Scientist: What surface does this nanobody cover?

Colleague: A patch of helices, loops and a little strand, mixing hydrophobic and polar side chains, on proteasome assembly chaperone 1 (psmG1) from Dictyostelium discoideum. All the structures and binding effects here come from computation, not measurement.

Scientist: The target sequence is: MFGFEIQPVRSRNWEIEEEEDQEVVSVEIPKPSISFVNDNYKLEFNNNNDTPFNIIVSTNGSPSIFVKGCFESNQFDEIADISYSDIKPLKTTNTNTVLNNKCTVYRHKIEKSMIFITVQYDLPSERCFGFTELVLNTFKNVSQVLVLDKILNTHYLSQNYTHPIPPFTRAIFNSLFKNDYSLTPLESSNIIENLSASFLTICQVKYIPACSILNLYESHLNIESVQSFTPIVKSIYPQLFNNSSLKQEDITSQFKLMINALNKRNDKGMYM

The starting nanobody is: QVQLQESGGGLVQPGGSLRLSCAASGFTFSRSNMSWVRQAPGEGREWVSTINTDSGTVYYADSVKGRFTIARDNVKNTLYLLMDSLKSDDTAVYYCARYTLSYKPLDYWGQGTQVTVSS

The predicted pose of the binder on its target:
């Protein structure tokens, strides 16, 4: 009835070469693919550049809401999509929705060294290294990576009795990233296995400065979770804020709209 | 003091196999994600594989998937890389490295072990 071939584990600490001929029934981990809007972008990013790119990666939820609400779409060129064959785009009714189940790559029209990757689908941990490898093999000349990510508060381990009430932020950065921004490091008791971990690992290998900003949040998104990214991103990349025509009220309204859409879908129990 | 020492490299013919080992000390090995990284002569460093703390989740670069196997022994504090079906493109110095879980940036790498695949 249960047709898995589950073989006895013969692998011992000392017999690694006898690691099991036993095969885990394993489907290959799906691989991402990237599709450029046109061939000129493909050629441009595959060649040398005088000025290296800075990449901001935002994961699904509060990080991508921040990016999409804080910056007007007219400030960016959409240059590519990163997709998986088993992840289908969701139908949307609005141009700035976070309910699209897509990963879109944007280039800032004025700060042309700035690349944004808004990951608006959830990546299980086993896909994070493949995704990261695709990104960093596609964009050859990268000076810095910033990952905007999240961690659910129930998975967070404080080293003492006194930690801030969620939502709050923590940072993990590699040895190449200069922390001139007074970022609070993630406590050593915590283990991460998300897109932040894969970017930090591969960036360290490639000599790329990298930092991940982790928003620690409660189970329902609130505006404070999204807003927690603003001072940090403004400190690291103030140039992104110089040419915005958006008033703060408009940004706040964009955040609320997207948060409400996501929370409404979650309340209906159709999506996790 | 963190120490990582690789061993097991050597000269092998194409299609051959090798097992690399990395002995770790000076940190809580069982709480660290561990990686193999390689660097061919005149090239940049290339990520090869990562294993998480519980040995249940492993990741491979596309260039080695299906041929290489990463493993760890948390009792002996040892990381392994089993390399099968070796190709000339696998010729490199192989390093083991710790990904830090904490406030300190990672950066402990071993001194490396040379793997040469030559007919």
């Amino acid at each position: 009835m249960f047709g898995f071939e589950i073989q006895p584990v013969r692998s011992r600490n000392w017999e690694i070469e006898e690691e099991e001929d036993q095969e885990v029934v394993s489907v290959e981990i799906p691989k991402p693919s990237i599709s450029f809007v046109n061939d000129n972008y493909k050629l441009e990013f595959n060649n040398n550049n005088d000025t290296p790119f800075n990449i901001i990666v935002s994961t699904n939820g509060s990080p991508s809401i921040f990016v999409k609400g804080c910056f007007e779409s007219n400030q960016f060129d959409e240059i590519a999509d990163i997709s998986y064959s088993d992840i289908k785009p969701l139908k949307t009714t609005n141009t700035n929705t976070v309910l699209n189940n897509k990963c879109t790559v944007y280039r800032h029209k004025i700060e042309k060294s700035m690349i944004f990757i808004t990951v608006q689908y959830d990546l299980p941990s086993e896909r994070c290294f493949g995704f990261t490898e695709l990104v960093l093999n596609t964009f050859k000349n990268v000076s810095q990576v910033l990952v905007l990510d999240k961690i659910l508060n129930t998975h967070y381990l404080s080293q003492n009795y006194t930690h801030p009430i969620p939502p709050f932020t923590r940072a993990i950065f590699n040895s190449l990233f200069k922390n001139d921004y007074s970022l609070t490091p993630l406590e050593s008791s915590n283990i991460i296995e998300n897109l932040s971990a894969s970017f930090l690992t591969i960036c360290q290998v490639k000599y790329i400065p990298a930092c991940s900003i982790l928003n620690l949040y409660e189970s329902h998104l609130n505006i404070e979770s999204v807003q927690s990214f603003t001072p940090i991103v403004k400190s690291i990349y103030p140039q992104l804020f110089n040419n915005s025509s958006l008033k703060q009220e408009d940004i706040t309204s964009q955040f609320k709209l997207m948060i409400n859409a996501l929370n409404k879908r979650n309340d209906k129990g159709m999506y996790m | 003091q963190v120490q990582l020492q690789e061993s097991g490299g050597g000269l092998v013919q194409p299609g051959g196999s090798l097992r690399l080992s990395c002995a770790a000390s000076g940190f809580t090995f069982s709480r660290s994600n561990m990686s193999w990284v390689r660097q061919a002569p005149g090239e940049g460093r290339e990520w090869v594989s990562t294993i998480n703390t519980d040995s249940g989740t492993v990741y491979y670069a596309d260039s080695v998937k299906g041929r290489f196997t990463i493993a760890r022994d948390n009792v002996k504090n040892t990381l392994y890389l089993l390399m099968d079906s070796l190709k000339s493109d696998d010729t490199a110095v192989y390093y083991c490295a710790r990904y830090t879980l904490s406030y300190k940036p990672l950066d402990y790498w071993g001194q490396g072990t040379q793997v040469t695949v030559s007919s």

Numbering runs sequentially along each chain, without an antibody scheme. Is binder mutation Pro105Asp, in CDR3, a gain, a loss or neutral? The start has no reliable pose, so the proline's contacts are unknown.

Colleague: A predicted loss. The mutant has no reliable pose either, so contacts cannot explain it. We keep the start.

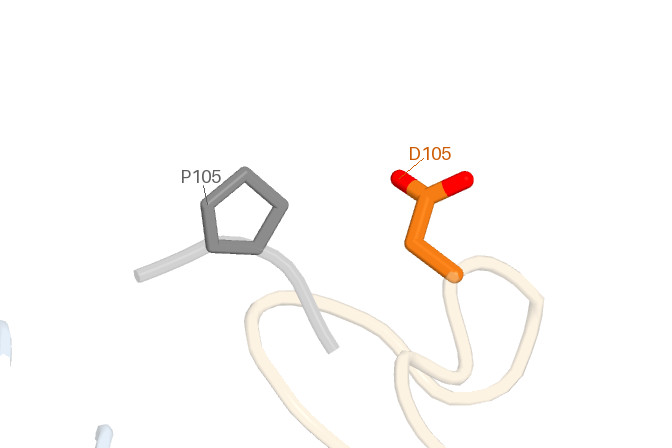
Pro105Asp, with the old binder overlaid on the new pose, the old side chain gray and the new orange; target residues, blue in other close-ups, are too distant to draw. The close-ups each come from a single predicted structure, whose polar contacts are dashed; the description keeps to bonds found in a majority of the models.

Scientist: How would you classify Tyr59His in CDR2, again with no known contacts: enhancing, neutral or detrimental?

Colleague: Strongly enhancing, by prediction. A credible pose appears, with His59 against target Glu126 and Phe129. Its compact, polar ring may suit an acid and an aromatic neighbour where tyrosine is too large. This becomes the best design so far.

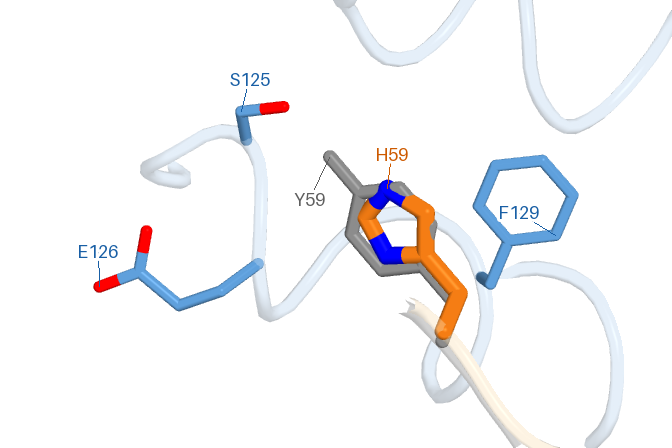
Tyr59His with target Ser125, Glu126 and Phe129.

Scientist: Binder Pro105 now grazes target Phe173 and Ser175. Does Pro105Ser improve binding, or is it a liability?

Colleague: It's a major predicted liability, leaving no dependable pose. With so little direct contact, proline probably matters by restraining the shape of CDR3.

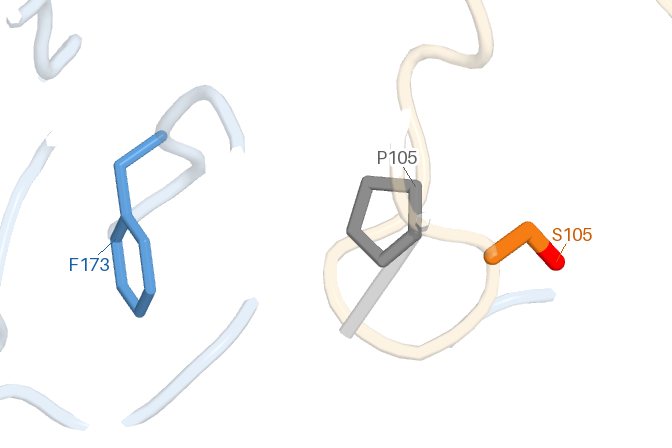
Pro105Ser with target Phe173.

Scientist: His59Asp replaces the ring lying against target Glu126 and Phe129. Good idea or bad idea for binding?

Colleague: Bad idea; predicted binding drops sharply and the pose becomes uncertain. Aspartate likely sacrifices ring packing while repelling Glu126.

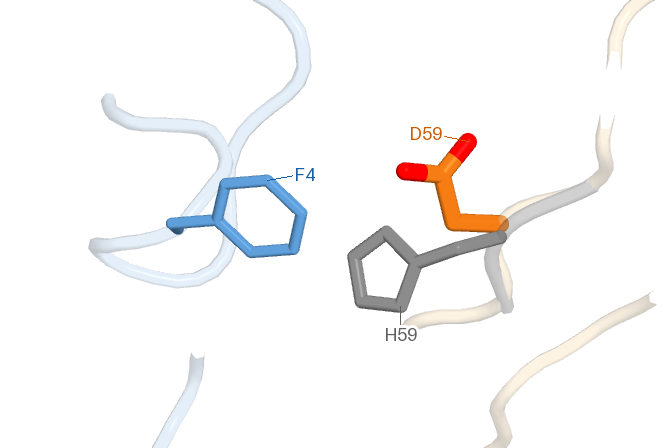
His59Asp with target Phe4, the old binder overlaid on the new pose.

Scientist: In CDR2, Val58 has no consistent contact, while His59 has those same partners. Is Val58Ser/His59Val a gain, a loss or neutral?

Colleague: A large computed loss, with no trustworthy pose. Removing histidine is the likely cause, though this mutant doesn't separate the two mutations.

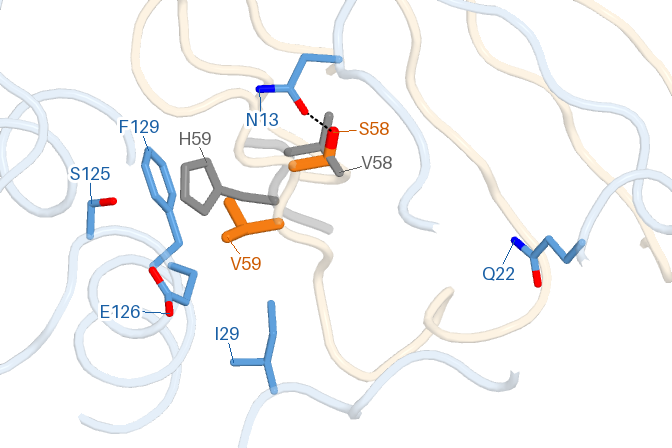
Val58Ser/His59Val with target Asn13, Gln22, Ile29, Ser125, Glu126 and Phe129.

Scientist: CDR3's Asp107 rests against target Gln204 and hydrogen-bonds to it. How would you classify Asp107Thr?

Colleague: Probably detrimental to predicted affinity. Threonine still touches Gln204 but loses the hydrogen bond. The pose shifts, giving binder Arg19 a salt bridge to target Glu17, and binder Ser55 and Asp73 hydrogen bonds to target Glu193 and Trp14, respectively. These apparently don't compensate, so Asp107 stays.

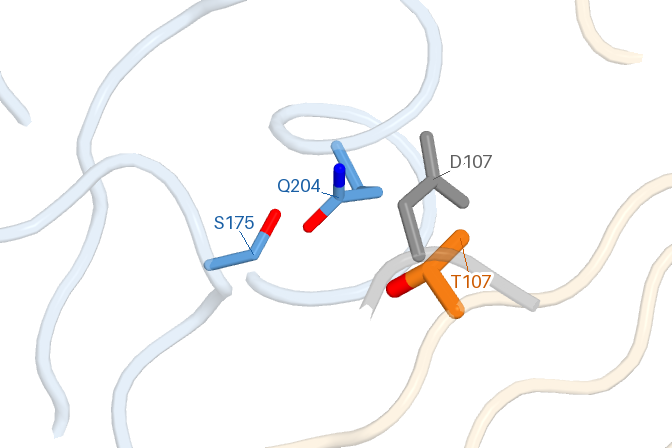
Asp107Thr with target Ser175 and Gln204.

Scientist: Does Val58Thr/Leu101Ala improve binding, or is it a liability? Val58 has no regular partner, and CDR3's Leu101 sits against target Ile172 and Ile192.

Colleague: It improves predicted binding and becomes the best design so far. Thr58 makes no lasting contact, while Ala101 meets target Ile191 and Ile192. In the shifted pose, binder Pro105 settles against target Phe173, and binder Tyr80 leaves target Trp14. A smaller side chain may let CDR3 seat better, but either mutation could be responsible.

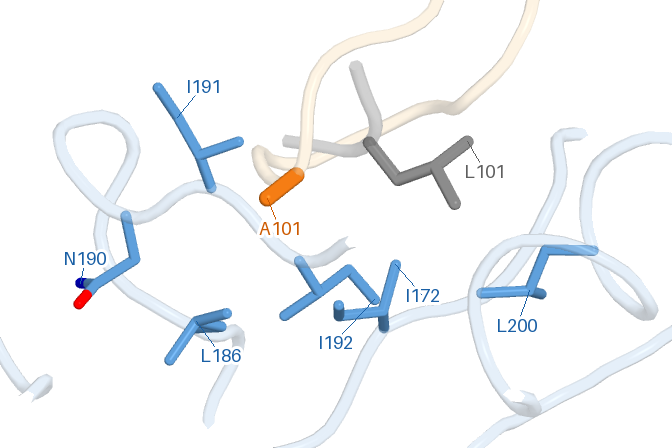
Leu101Ala with target Ile172, Leu186, Asn190, Ile191, Ile192 and Leu200.

Scientist: CDR2's Asn52 hydrogen-bonds to target Ser125 and touches Glu193; CDR3's Lys104 just brushes target Phe173. Asn52His/Lys104Met: good idea or bad?

Colleague: Neither, really. Predicted binding holds about steady. His52 hydrogen-bonds to Glu193 instead, and Met104 still only brushes Phe173. As the pose moves, binder Ser55 reaches target Arg12, but binder Asn33 loses its hydrogen bond to target Ile192, and binder Thr57 and Pro105 lose packing. The trades seem to cancel, and neither mutation is kept.

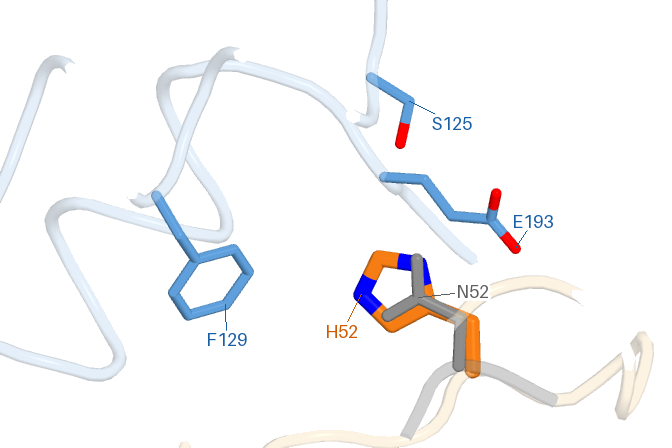
Asn52His with target Ser125, Phe129 and Glu193.

Scientist: In CDR2, Asn52 and Ser55 hydrogen-bond to target Ser125 and Glu193, respectively. Is Asn52Arg/Ser55Lys a gain, a loss or neutral?

Colleague: A large predicted loss, without a convincing pose. Positive charges look suited to Glu193, but these long side chains may not fit where short ones make hydrogen bonds.

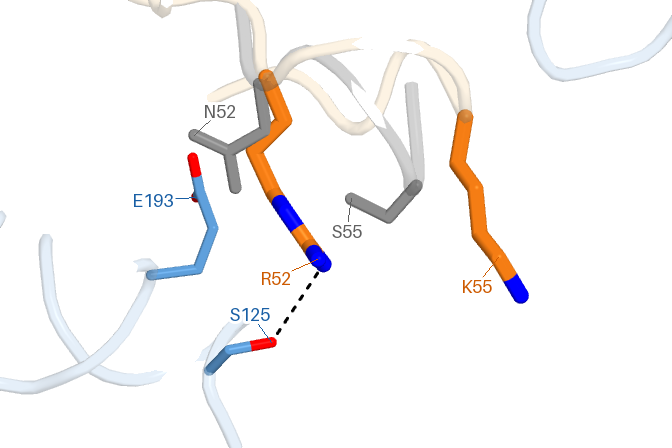
Asn52Arg/Ser55Lys with target Ser125 and Glu193, the old binder overlaid on the new pose.

Scientist: How would you classify Lys104Trp/Pro105Leu? Lys104 skims target Phe173, and Pro105 lies against target Phe173, Asn174 and Leu200.

Colleague: Slightly detrimental in the prediction, so it isn't kept. Trp104 contacts target Phe129, Ile192 and Ala197, hydrogen-bonding to the Ile192 backbone, and Leu105 adds target Ile172. The shifted binder gains contacts with target Thr201 and Arg12, but CDR1's Arg31 and Asn33 lose their hydrogen bonds to the target backbone, and binder Thr50 leaves Phe129. Those losses may outweigh the added packing.

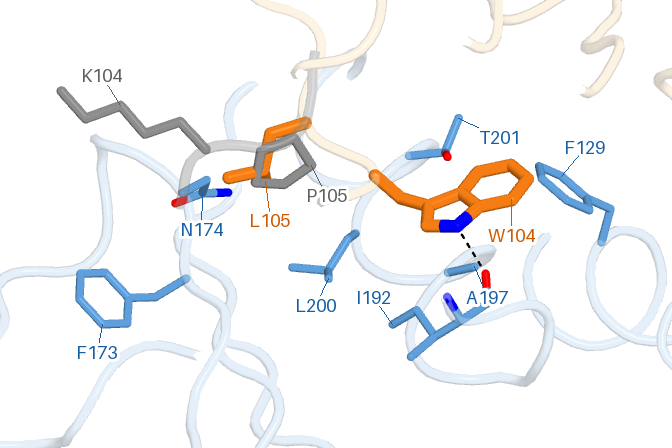
Lys104Trp/Pro105Leu with target Phe129, Phe173, Asn174, Ile192, Ala197, Leu200 and Thr201.

Scientist: CDR2's Thr53 leans on target Ile191, and binder Lys104 still skims target Phe173. Does Thr53Ser/Lys104Trp improve binding, or is it a liability?

Colleague: It improves modelled binding and becomes the best design so far. The pose shifts, and Trp104 nestles against target Ile172, Asn174, Leu200 and Thr201. Ser53 only grazes target Ile191 and Glu193, and binder Pro105 leaves Phe173. The broad indole plausibly fills a partly hydrophobic patch while proline holds the loop, though Ser53 may contribute too.

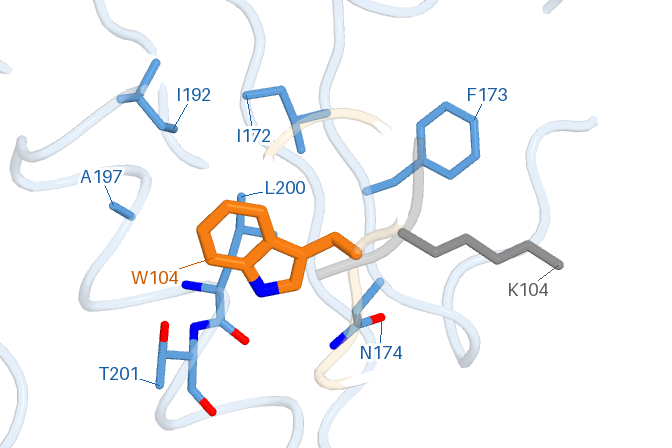
Lys104Trp with target Ile172, Phe173, Asn174, Ile192, Ala197, Leu200 and Thr201.

Scientist: His59Ile, at the contact with target Glu126 and Phe129: good idea or bad?

Colleague: Bad idea; expected binding falls steeply, and no clear pose remains. Hydrophobicity alone seems insufficient here, since branched isoleucine lacks histidine's flatness and polarity.

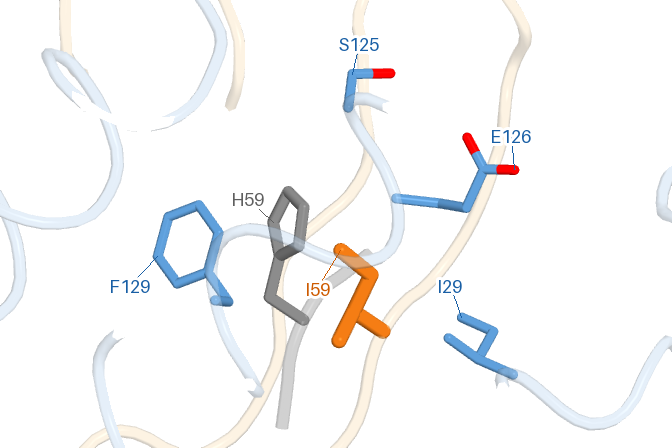
His59Ile with target Ile29, Ser125, Glu126 and Phe129.

Scientist: CDR1's Arg31 hydrogen-bonds to the target's Ser189 backbone and lies along Ile191. Binder Ala101 lightly touches target Ile172, Leu186 and Asn190. Is Arg31Tyr/Ala101Glu a gain, a loss or neutral?

Colleague: A large predicted loss, with the pose unresolved. Tyrosine may forfeit the hydrogen bond, or glutamate may force a charge among hydrophobic neighbours, or both.

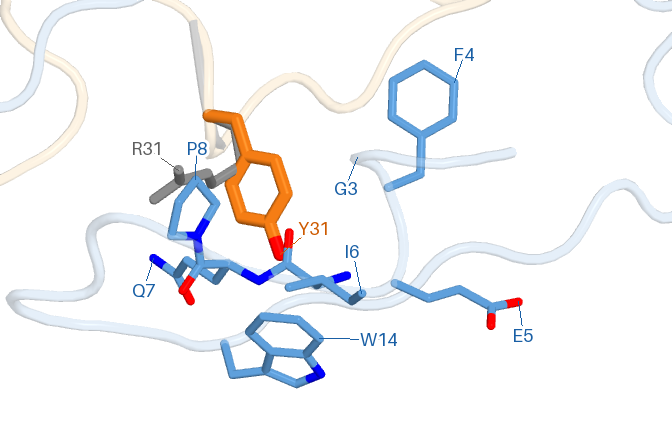
Arg31Tyr with target Gly3, Phe4, Glu5, Ile6, Gln7, Pro8 and Trp14, the old binder overlaid on the new pose.

Scientist: CDR2's Thr57 sits against target Glu126. How would you classify Thr57Tyr?

Colleague: Strongly detrimental to computed affinity, with no reliable pose. The bulky ring may crowd the helix carrying Glu126, so Thr57 stays.

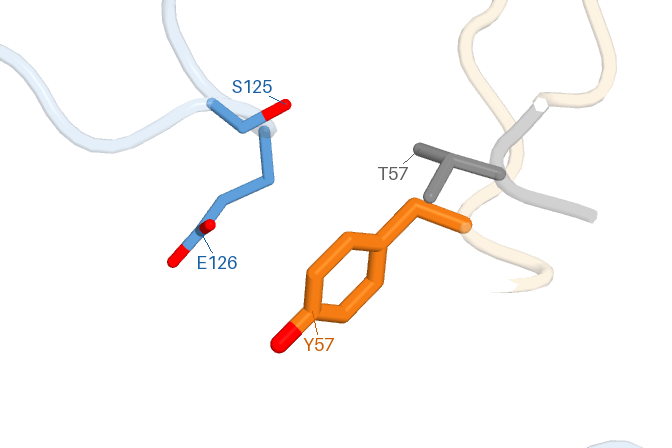
Thr57Tyr with target Ser125 and Glu126.

Scientist: Which design is best overall?

Colleague: The one carrying Thr53Ser/Val58Thr/Tyr59His/Leu101Ala/Lys104Trp. It is predicted to be far better than the start, with moderate confidence in its interface. Its sequence is: QVQLQESGGGLVQPGGSLRLSCAASGFTFSRSNMSWVRQAPGEGREWVSTINSDSGTTHYADSVKGRFTIARDNVKNTLYLLMDSLKSDDTAVYYCARYTASYWPLDYWGQGTQVTVSS

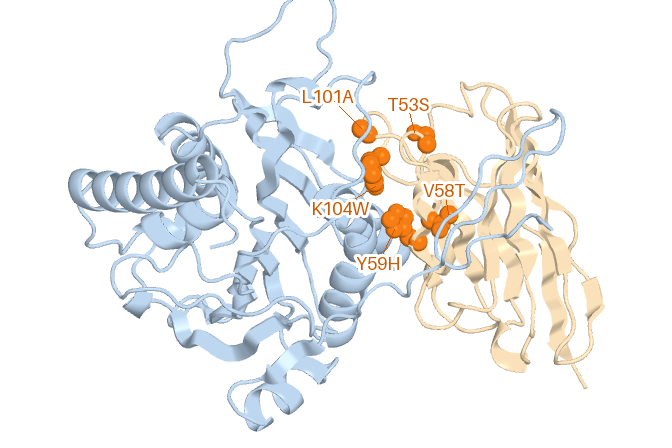
The final complex, with the target pale blue, the binder pale orange and side chains differing from the start as orange spheres.

Scientist: What does this target want from a binder?

Colleague: In CDR2, the predictions favor histidine at 59 against target Glu126 and Phe129, a compact residue at 57, and short polar residues at 52 and 55 beside target Glu193. In CDR3 they favor proline at 105, probably aspartate at 107, and alanine at 101 and tryptophan at 104, though each of those last two arrives with another mutation.

Binder Arg31 and Asn33 hydrogen-bond to the target backbone at Ser189 and Ile192. The framework contributes too, with Val37, Arg45 and Trp47 gathered around target Val205.

The predictions argue against replacing His59, putting serine or aspartate at 105, adding bulk at 57, pairing long positive side chains at 52 and 55, or combining tyrosine at 31 with glutamate at 101. They favor extra packing that leaves the existing CDR1 hydrogen bonds intact.